# Side-chain changes in a minibinder against a glycosyltransferase

The target is a glycosyltransferase from Pseudomonadota, or possibly one domain of it. The site comprises an exposed strand edge and a neighbouring helix near the C-terminus. All complexes described here are computer models, and every binding outcome is a prediction drawn from them, not a measurement.

Target sequence: MFENREDLTAMTASGALGSDRAYLIRGAGVDLAAYRPHAPPAGTVRIVLGARMLADKGVREFIEAARLLRLRGVVAECVLAGGPDPQNPASLDESELRRATAATWLGPIADMAGLLATCHVACLPSYREGLPKFLLEAMASGLPCVATDVVGCREAVADGQSGVLVPPRDPVALADALERLVADPALRARMGAAGRARAETLFADEVVCAATLAVYERAIRHDV

Starting binder, 64 residues: DNSGIFETLIIPPEDQVILDNSYTDEYGRRYERIFSLPKDADKEKVFQIMMDARKEFREEAAAR

The predicted pose of the binder on its target:
Amino acid sequence: MFENREDLTAMTASGALGSDRAYLIRGAGVDLAAYRPHAPPAGTVRIVLGARMLADKGVREFIEAARLLRLRGVVAECVLAGGPDPQNPASLDESELRRATAATWLGPIADMAGLLATCHVACLPSYREGLPKFLLEAMASGLPCVATDVVGCREAVADGQSGVLVPPRDPVALADALERLVADPALRARMGAAGRARAETLFADEVVCAATLAVYERAIRHDV
Amino acid sequence: DNSGIFETLIIPPEDQVILDNSYTDEYGRRYERIFSLPKDADKEKVFQIMMDARKEFREEAAAR
């Protein structure tokens, strides 16, 4: 859409659109039927990062945070869900991912909803995001989220309510936030429930489509 | 990954409304999905078209 935004702006400024009007609408949504809250799985707390294995997704910070948790004696399973992108210079090498002993790389995931149902905490320590699909899916699944304090993650995660926001590029702060959630199942349940409610209110496909319909109705009535 | 946070609804002078339901996947590949809506369609029909487009889009993304 960004090229279309630039083209649209230039066309509007030059009068190329004529009487056409353009309205910016929220596009991101989540299928609440496909991503549902679940009872917390029994056993070891599972923390999942779902993204392409790119450096700017904070994959290295997640691996280092996992190492710090192990050093602290915190019992948790840290997993990476997503494929490599070898054509992208920011992609981590598969060998780096496989050598990471503190975190388990699962590779590409076909059934993200099924994976999230086995997890307790979602984590996305990105350096930059729009509105990350993974966080919306995790919130809809009833998982508390630990994410970085960057624009898109701030829009998804309500700090202190549905999860915890930490500084980007700070594996110590990331480990601290993860440890807090590993240690406190009542906090996980409360934040997970708040995240689901937030997804229902703001990010459900039905909510996004209803908001888009309202823009459509305004636009066709304003059409002169 | 900035995909999906914003879309554009374009109102051309014709009797149609353009919904740009385009998507960038986790690999950075752009899928352009642009279709028109009749200006005189009832609200329920338009809503269902929007919901169906999202479902179709997810099925196409899953198949890749």

Initially, the binder's first strand pairs with target Tyr23–Gly27, while its helix lies against the target helix spanning Asp205–Ile220. Each mutant is compared with the parent sequence, meaning the best design so far.

## The rim near target Tyr216 and Ile220

With V17L, predicted binding holds steady, and the parent sequence is kept. Val17, on the binder's second strand, packs against target Tyr216. The longer leucine also reaches Ile220, without evident benefit.

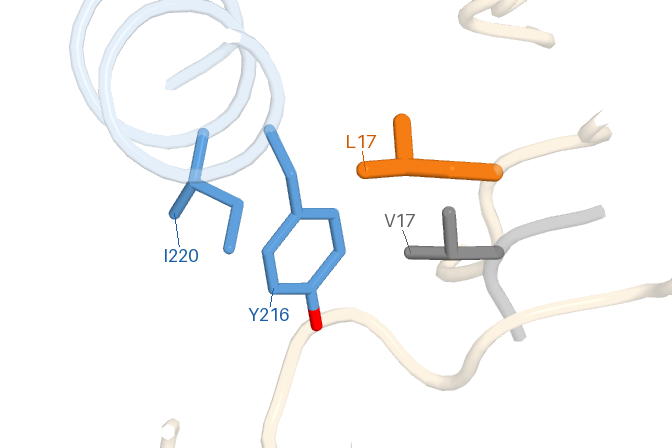
V17L beside target Tyr216 and Ile220, with the old side chain gray, the new one orange and target residues blue. Only one of the repeated predictions is pictured each time, with dashes for its possible hydrogen bonds; a bond that most other predictions lack is treated as absent in the text.

K39F leaves an equally good binder in the model and is not retained. Phenylalanine preserves this loop position's packing on target Ile220 but gives up lysine's salt bridge to Asp223, suggesting that the charge pair is dispensable here.

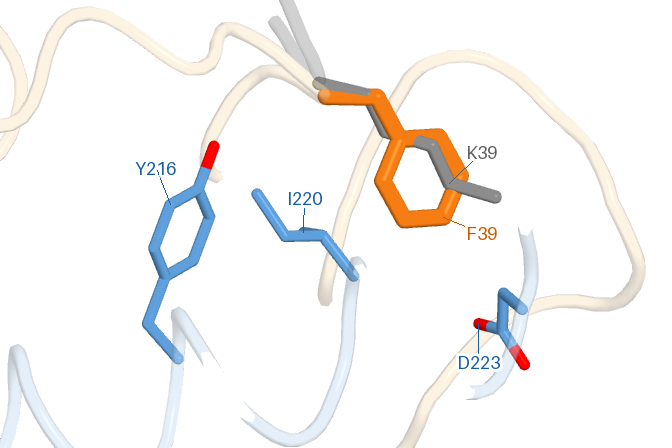
K39F with target Tyr216, Ile220 and Asp223.

Versus the parent sequence, A41E with V46I is predicted to bind about as well, so neither is kept. Loop residue Ala41 only grazes target Tyr216, and glutamate finds no stable partner. On the binder helix, Ile46 meets the same Leu213 and Tyr216 as valine.

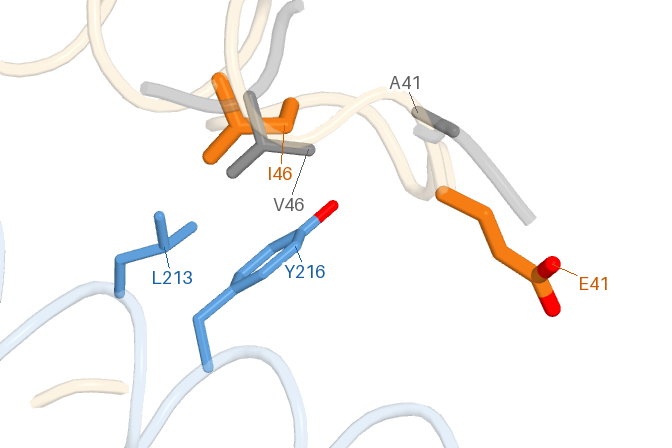
V46I and A41E with target Leu213 and Tyr216.

## The paired strand and nearby loops

Given P13N, predicted binding rises, and this mutant becomes the parent sequence. Pro13, in the loop after the first strand, brushes target Ser19 and Asp20, whereas asparagine makes no lasting contact. The binder shifts, and its Ile10 now pairs with target Tyr23, as Leu9 did initially. Removing the rigid proline may let the strand settle differently.

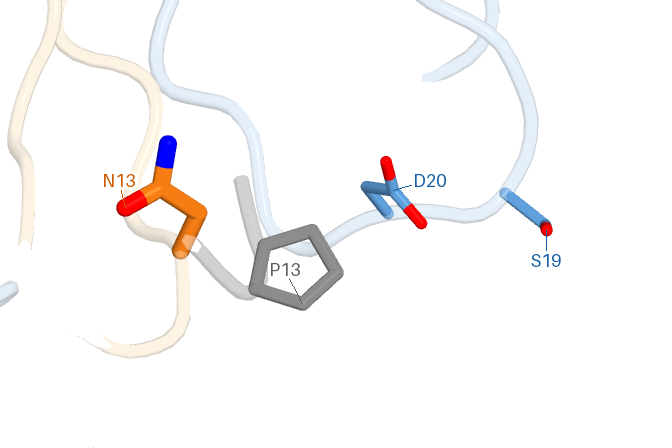
P13N near target Ser19 and Asp20.

Adding E7V and I10V to the first strand should make binding no different, and both are set aside. Glu7 rests against target Arg26, whereas Val7 forms a backbone hydrogen bond with Ile25 and packs on Thr212. Val10 loses isoleucine's backbone pairing with Tyr23 and its packing on Val215 and Tyr216. The gains and losses may cancel.

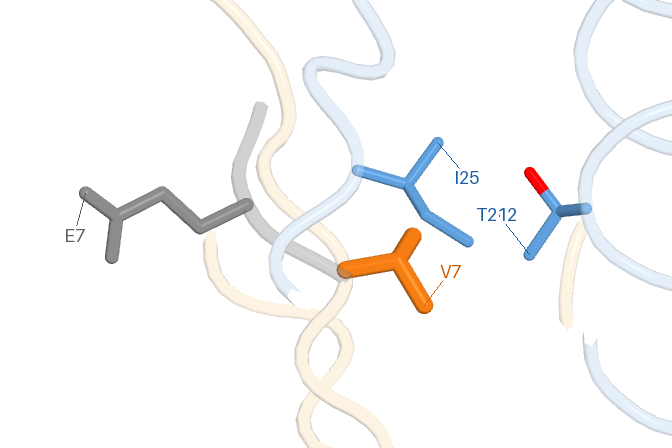
E7V with target Ile25 and Thr212, the old binder superimposed on the new pose.

If we introduce G4Q, Y27W and P38V, predicted binding is far looser, and the parent sequence stands. No reliable complex emerges. Beforehand, Gly4 and Tyr27 only skim target Ala28 and Pro108, respectively, while the Pro38 backbone hydrogen-bonds to Tyr216. Replacing glycine or proline could disturb the backbone, but no single change can be blamed.

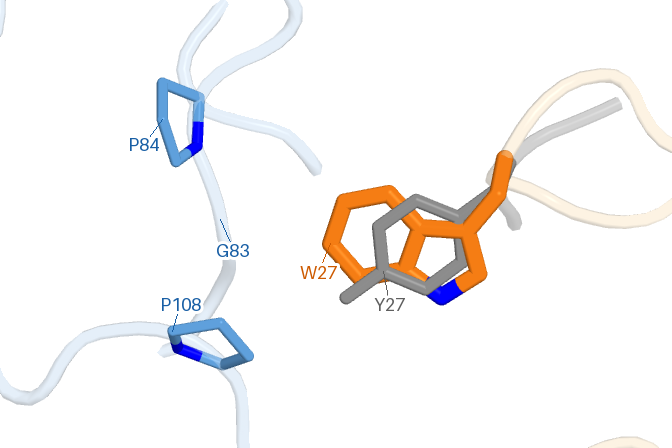
Y27W near target Gly83, Pro84 and Pro108.

## The helix face and its flanks

L37F with R54Y leaves a weaker predicted binder and is dropped. Phe37, on the third strand, packs against target Tyr216, which leucine hardly reached. On the helix, Tyr54 contacts target Val208 and Cys209 but lacks arginine's salt bridge to Asp205 and hydrogen bond to the Gly27 backbone. The binder shifts, and its Arg58 also loses a salt bridge to Asp205. These polar losses plausibly outweigh the added packing.

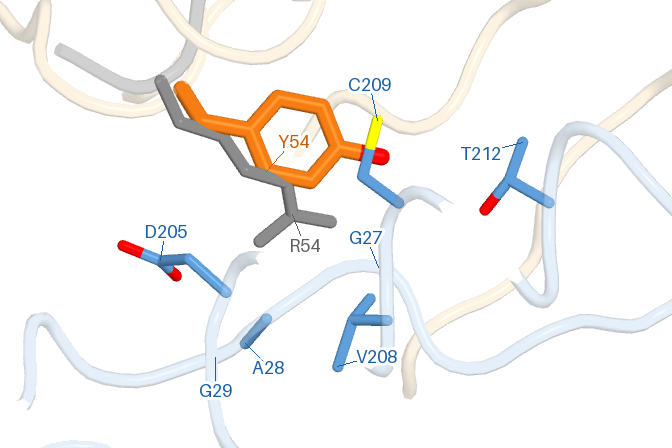
R54Y with target Gly27–Gly29, Asp205, Val208, Cys209 and Thr212.

Versus the parent sequence, V46Q with M50H is predicted to bind far worse and is discarded. Val46 covers target Leu213 and Tyr216, and Met50 covers Cys209, Thr212 and Leu213. The mutant has no dependable placement, probably because polar side chains are costly to bury on this largely hydrophobic surface.

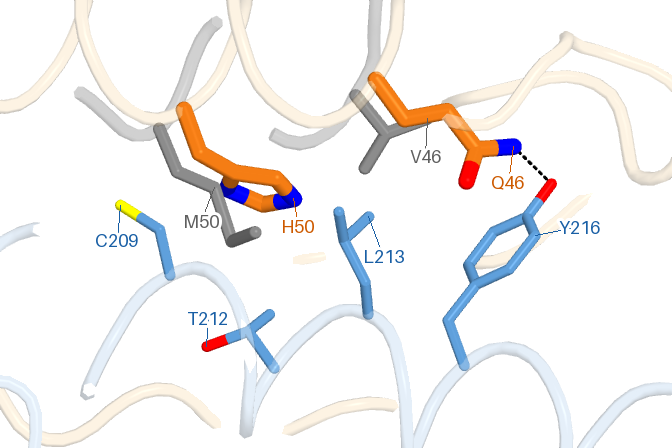
M50H and V46Q with target Cys209, Thr212, Leu213 and Tyr216.

Given I5S and K39R, predicted binding rises sharply, and both enter the parent sequence. Neither isoleucine nor serine at position 5 holds a steady target contact. Arg39 keeps lysine's packing on target Ile220 and adds a hydrogen bond to its backbone, although binder Pro38 loses its bond to Tyr216. Arginine's multiple donors may suit this helix end, but the two contributions are not separated.

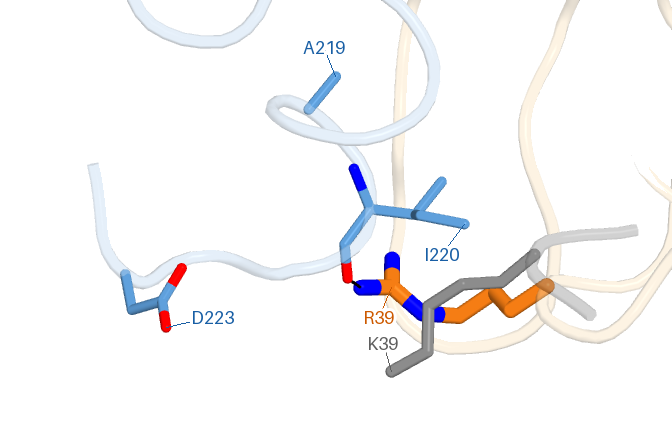
K39R with target Ala219, Ile220 and Asp223.

Adding F47W should make binding much weaker, so phenylalanine stays. On the binder helix, Phe47 packs against target Glu206, Cys209, Ala210 and Leu213. Tryptophan loses Leu213, the binder moves, and the backbone bonds from its Phe6 and Thr8 to target Gly27 and Ile25 break. The double ring seems too bulky to fit while the strand remains paired.

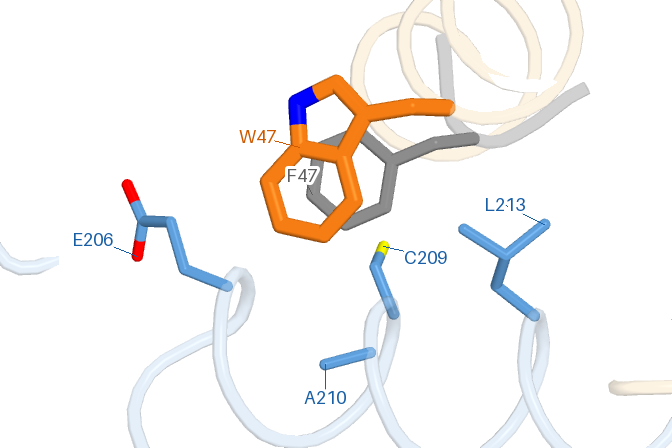
F47W with target Glu206, Cys209, Ala210 and Leu213.

If we introduce I34V, R39T and F47W, modelled binding is far looser, and none is retained. No credible complex forms. Ile34, on the third strand, has no stable target contact to lose, but the other changes remove Arg39 from target Ile220 and Phe47 from its patch around Leu213. Given its effect alone, tryptophan may suffice to explain the result.

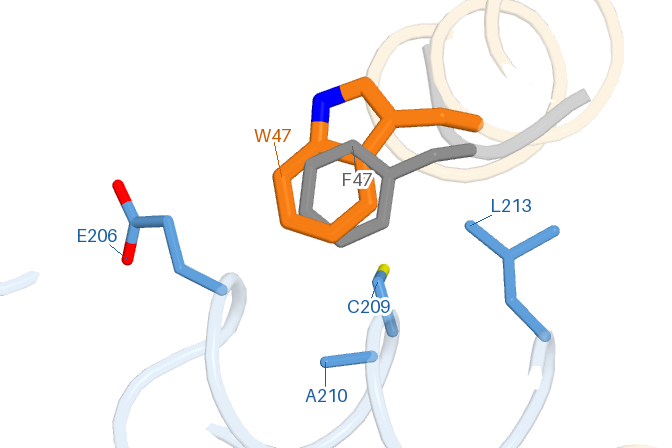
F47W from the triple mutant, with target Glu206, Cys209, Ala210 and Leu213.

## Between the target strand and helix

I10D with A41I leaves a far weaker predicted binder, with no trustworthy placement, and is not kept. Ala41 has no steady partner, whereas Ile10 pairs with target Tyr23 and packs among Ile25, Val215 and Tyr216. Putting a carboxylate in this hydrophobic groove is the likelier cause.

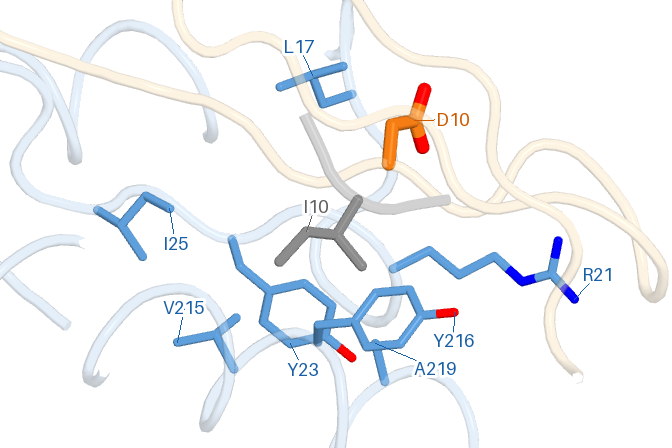
I10D amid target residues including Tyr23, Ile25, Val215 and Tyr216.

Versus the parent sequence, the combination of S5I, Q16E and M50L binds worse in the model and is dropped. Restored Ile5 touches target Arg26, while position 16, on the second strand, remains without a stable contact. Leu50 meets the same Cys209, Thr212 and Leu213 as methionine. These contacts do not explain the decline.

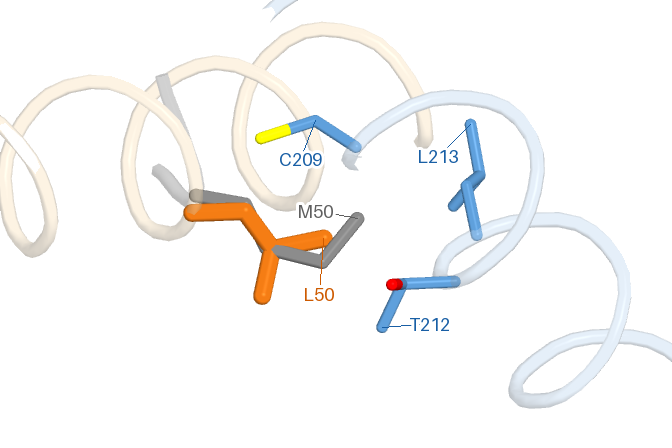
M50L with target Cys209, Thr212 and Leu213.

Given E32D, L37M and R54L, predicted binding drops steeply, and the parent sequence is unchanged. On the third strand, Asp32 gains a contact with target Arg5, and Met37 packs on Tyr216 as leucine does. Leu54 still touches target Asp205 but forfeits the salt bridge, the Gly27 hydrogen bond and packing on Val208 and Cys209. Loss of the arginine is again the leading suspect, though it is not isolated.

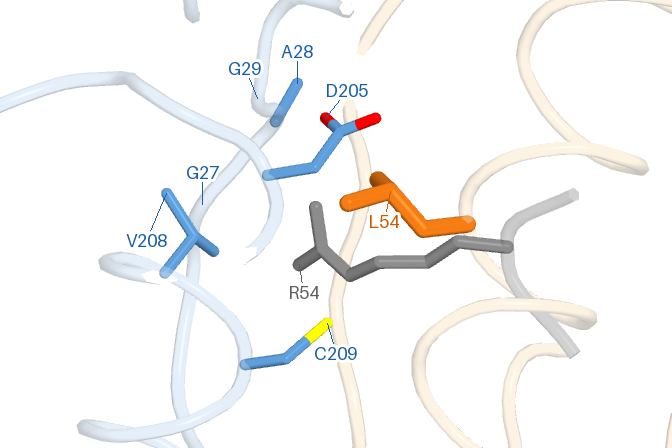
R54L with target Gly27–Gly29, Asp205, Val208 and Cys209.

Adding N2P, K43L and F47Y should make binding tighter, and all three are carried forward. Position 2 has no steady target contact before or after. On the helix, Leu43 exchanges lysine's salt bridge to target Glu217 for packing on Tyr216 and Glu217, while keeping Leu213. Tyr47 loses Glu206 but, unlike tryptophan, retains Leu213 along with Cys209 and Ala210. Binder Glu7 also gains a salt bridge to target Arg5. Broader hydrophobic coverage may help, though the credit cannot be divided.

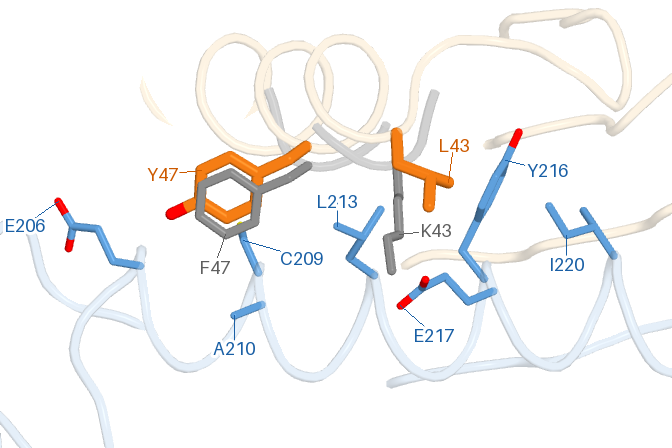
F47Y and K43L with target Glu206, Cys209, Ala210, Leu213, Tyr216, Glu217 and Ile220.

## The whole interface

The best design overall carries N2P, I5S, P13N, K39R, K43L and F47Y. Its complex is modelled with confidence, and it is predicted to bind far better than the starting binder.

Final binder: DPSGSFETLIIPNEDQVILDNSYTDEYGRRYERIFSLPRDADLEKVYQIMMDARKEFREEAAAR

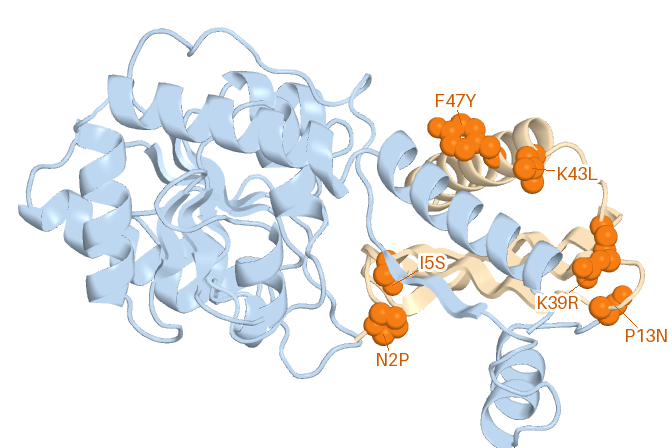
The final complex, with the target pale blue, the binder pale orange and side chains that differ from the start as orange spheres.

The predictions favor a binder that engages the target's strand edge and helix together. Binder Phe6, Thr8 and Ile10 pair with target Gly27, Ile25 and Tyr23, and Ile10 supplies a hydrophobic side chain against Val215 and Tyr216. Asparagine is preferred to proline at position 13, just beyond this strand.

Along target Cys209–Tyr216, the models favor nonpolar packing from binder Leu43, valine or isoleucine at 46, Met50, and a single aromatic ring at 47. Arginines suit both ends of the target helix, with binder Arg54 and Arg58 at Asp205 and Arg39 at the Ile220 backbone.

The clearest change to avoid is tryptophan at 47. Evidence from combined changes also argues against aspartate at 10, polar residues at 46 and 50, and loss of the arginine at 54.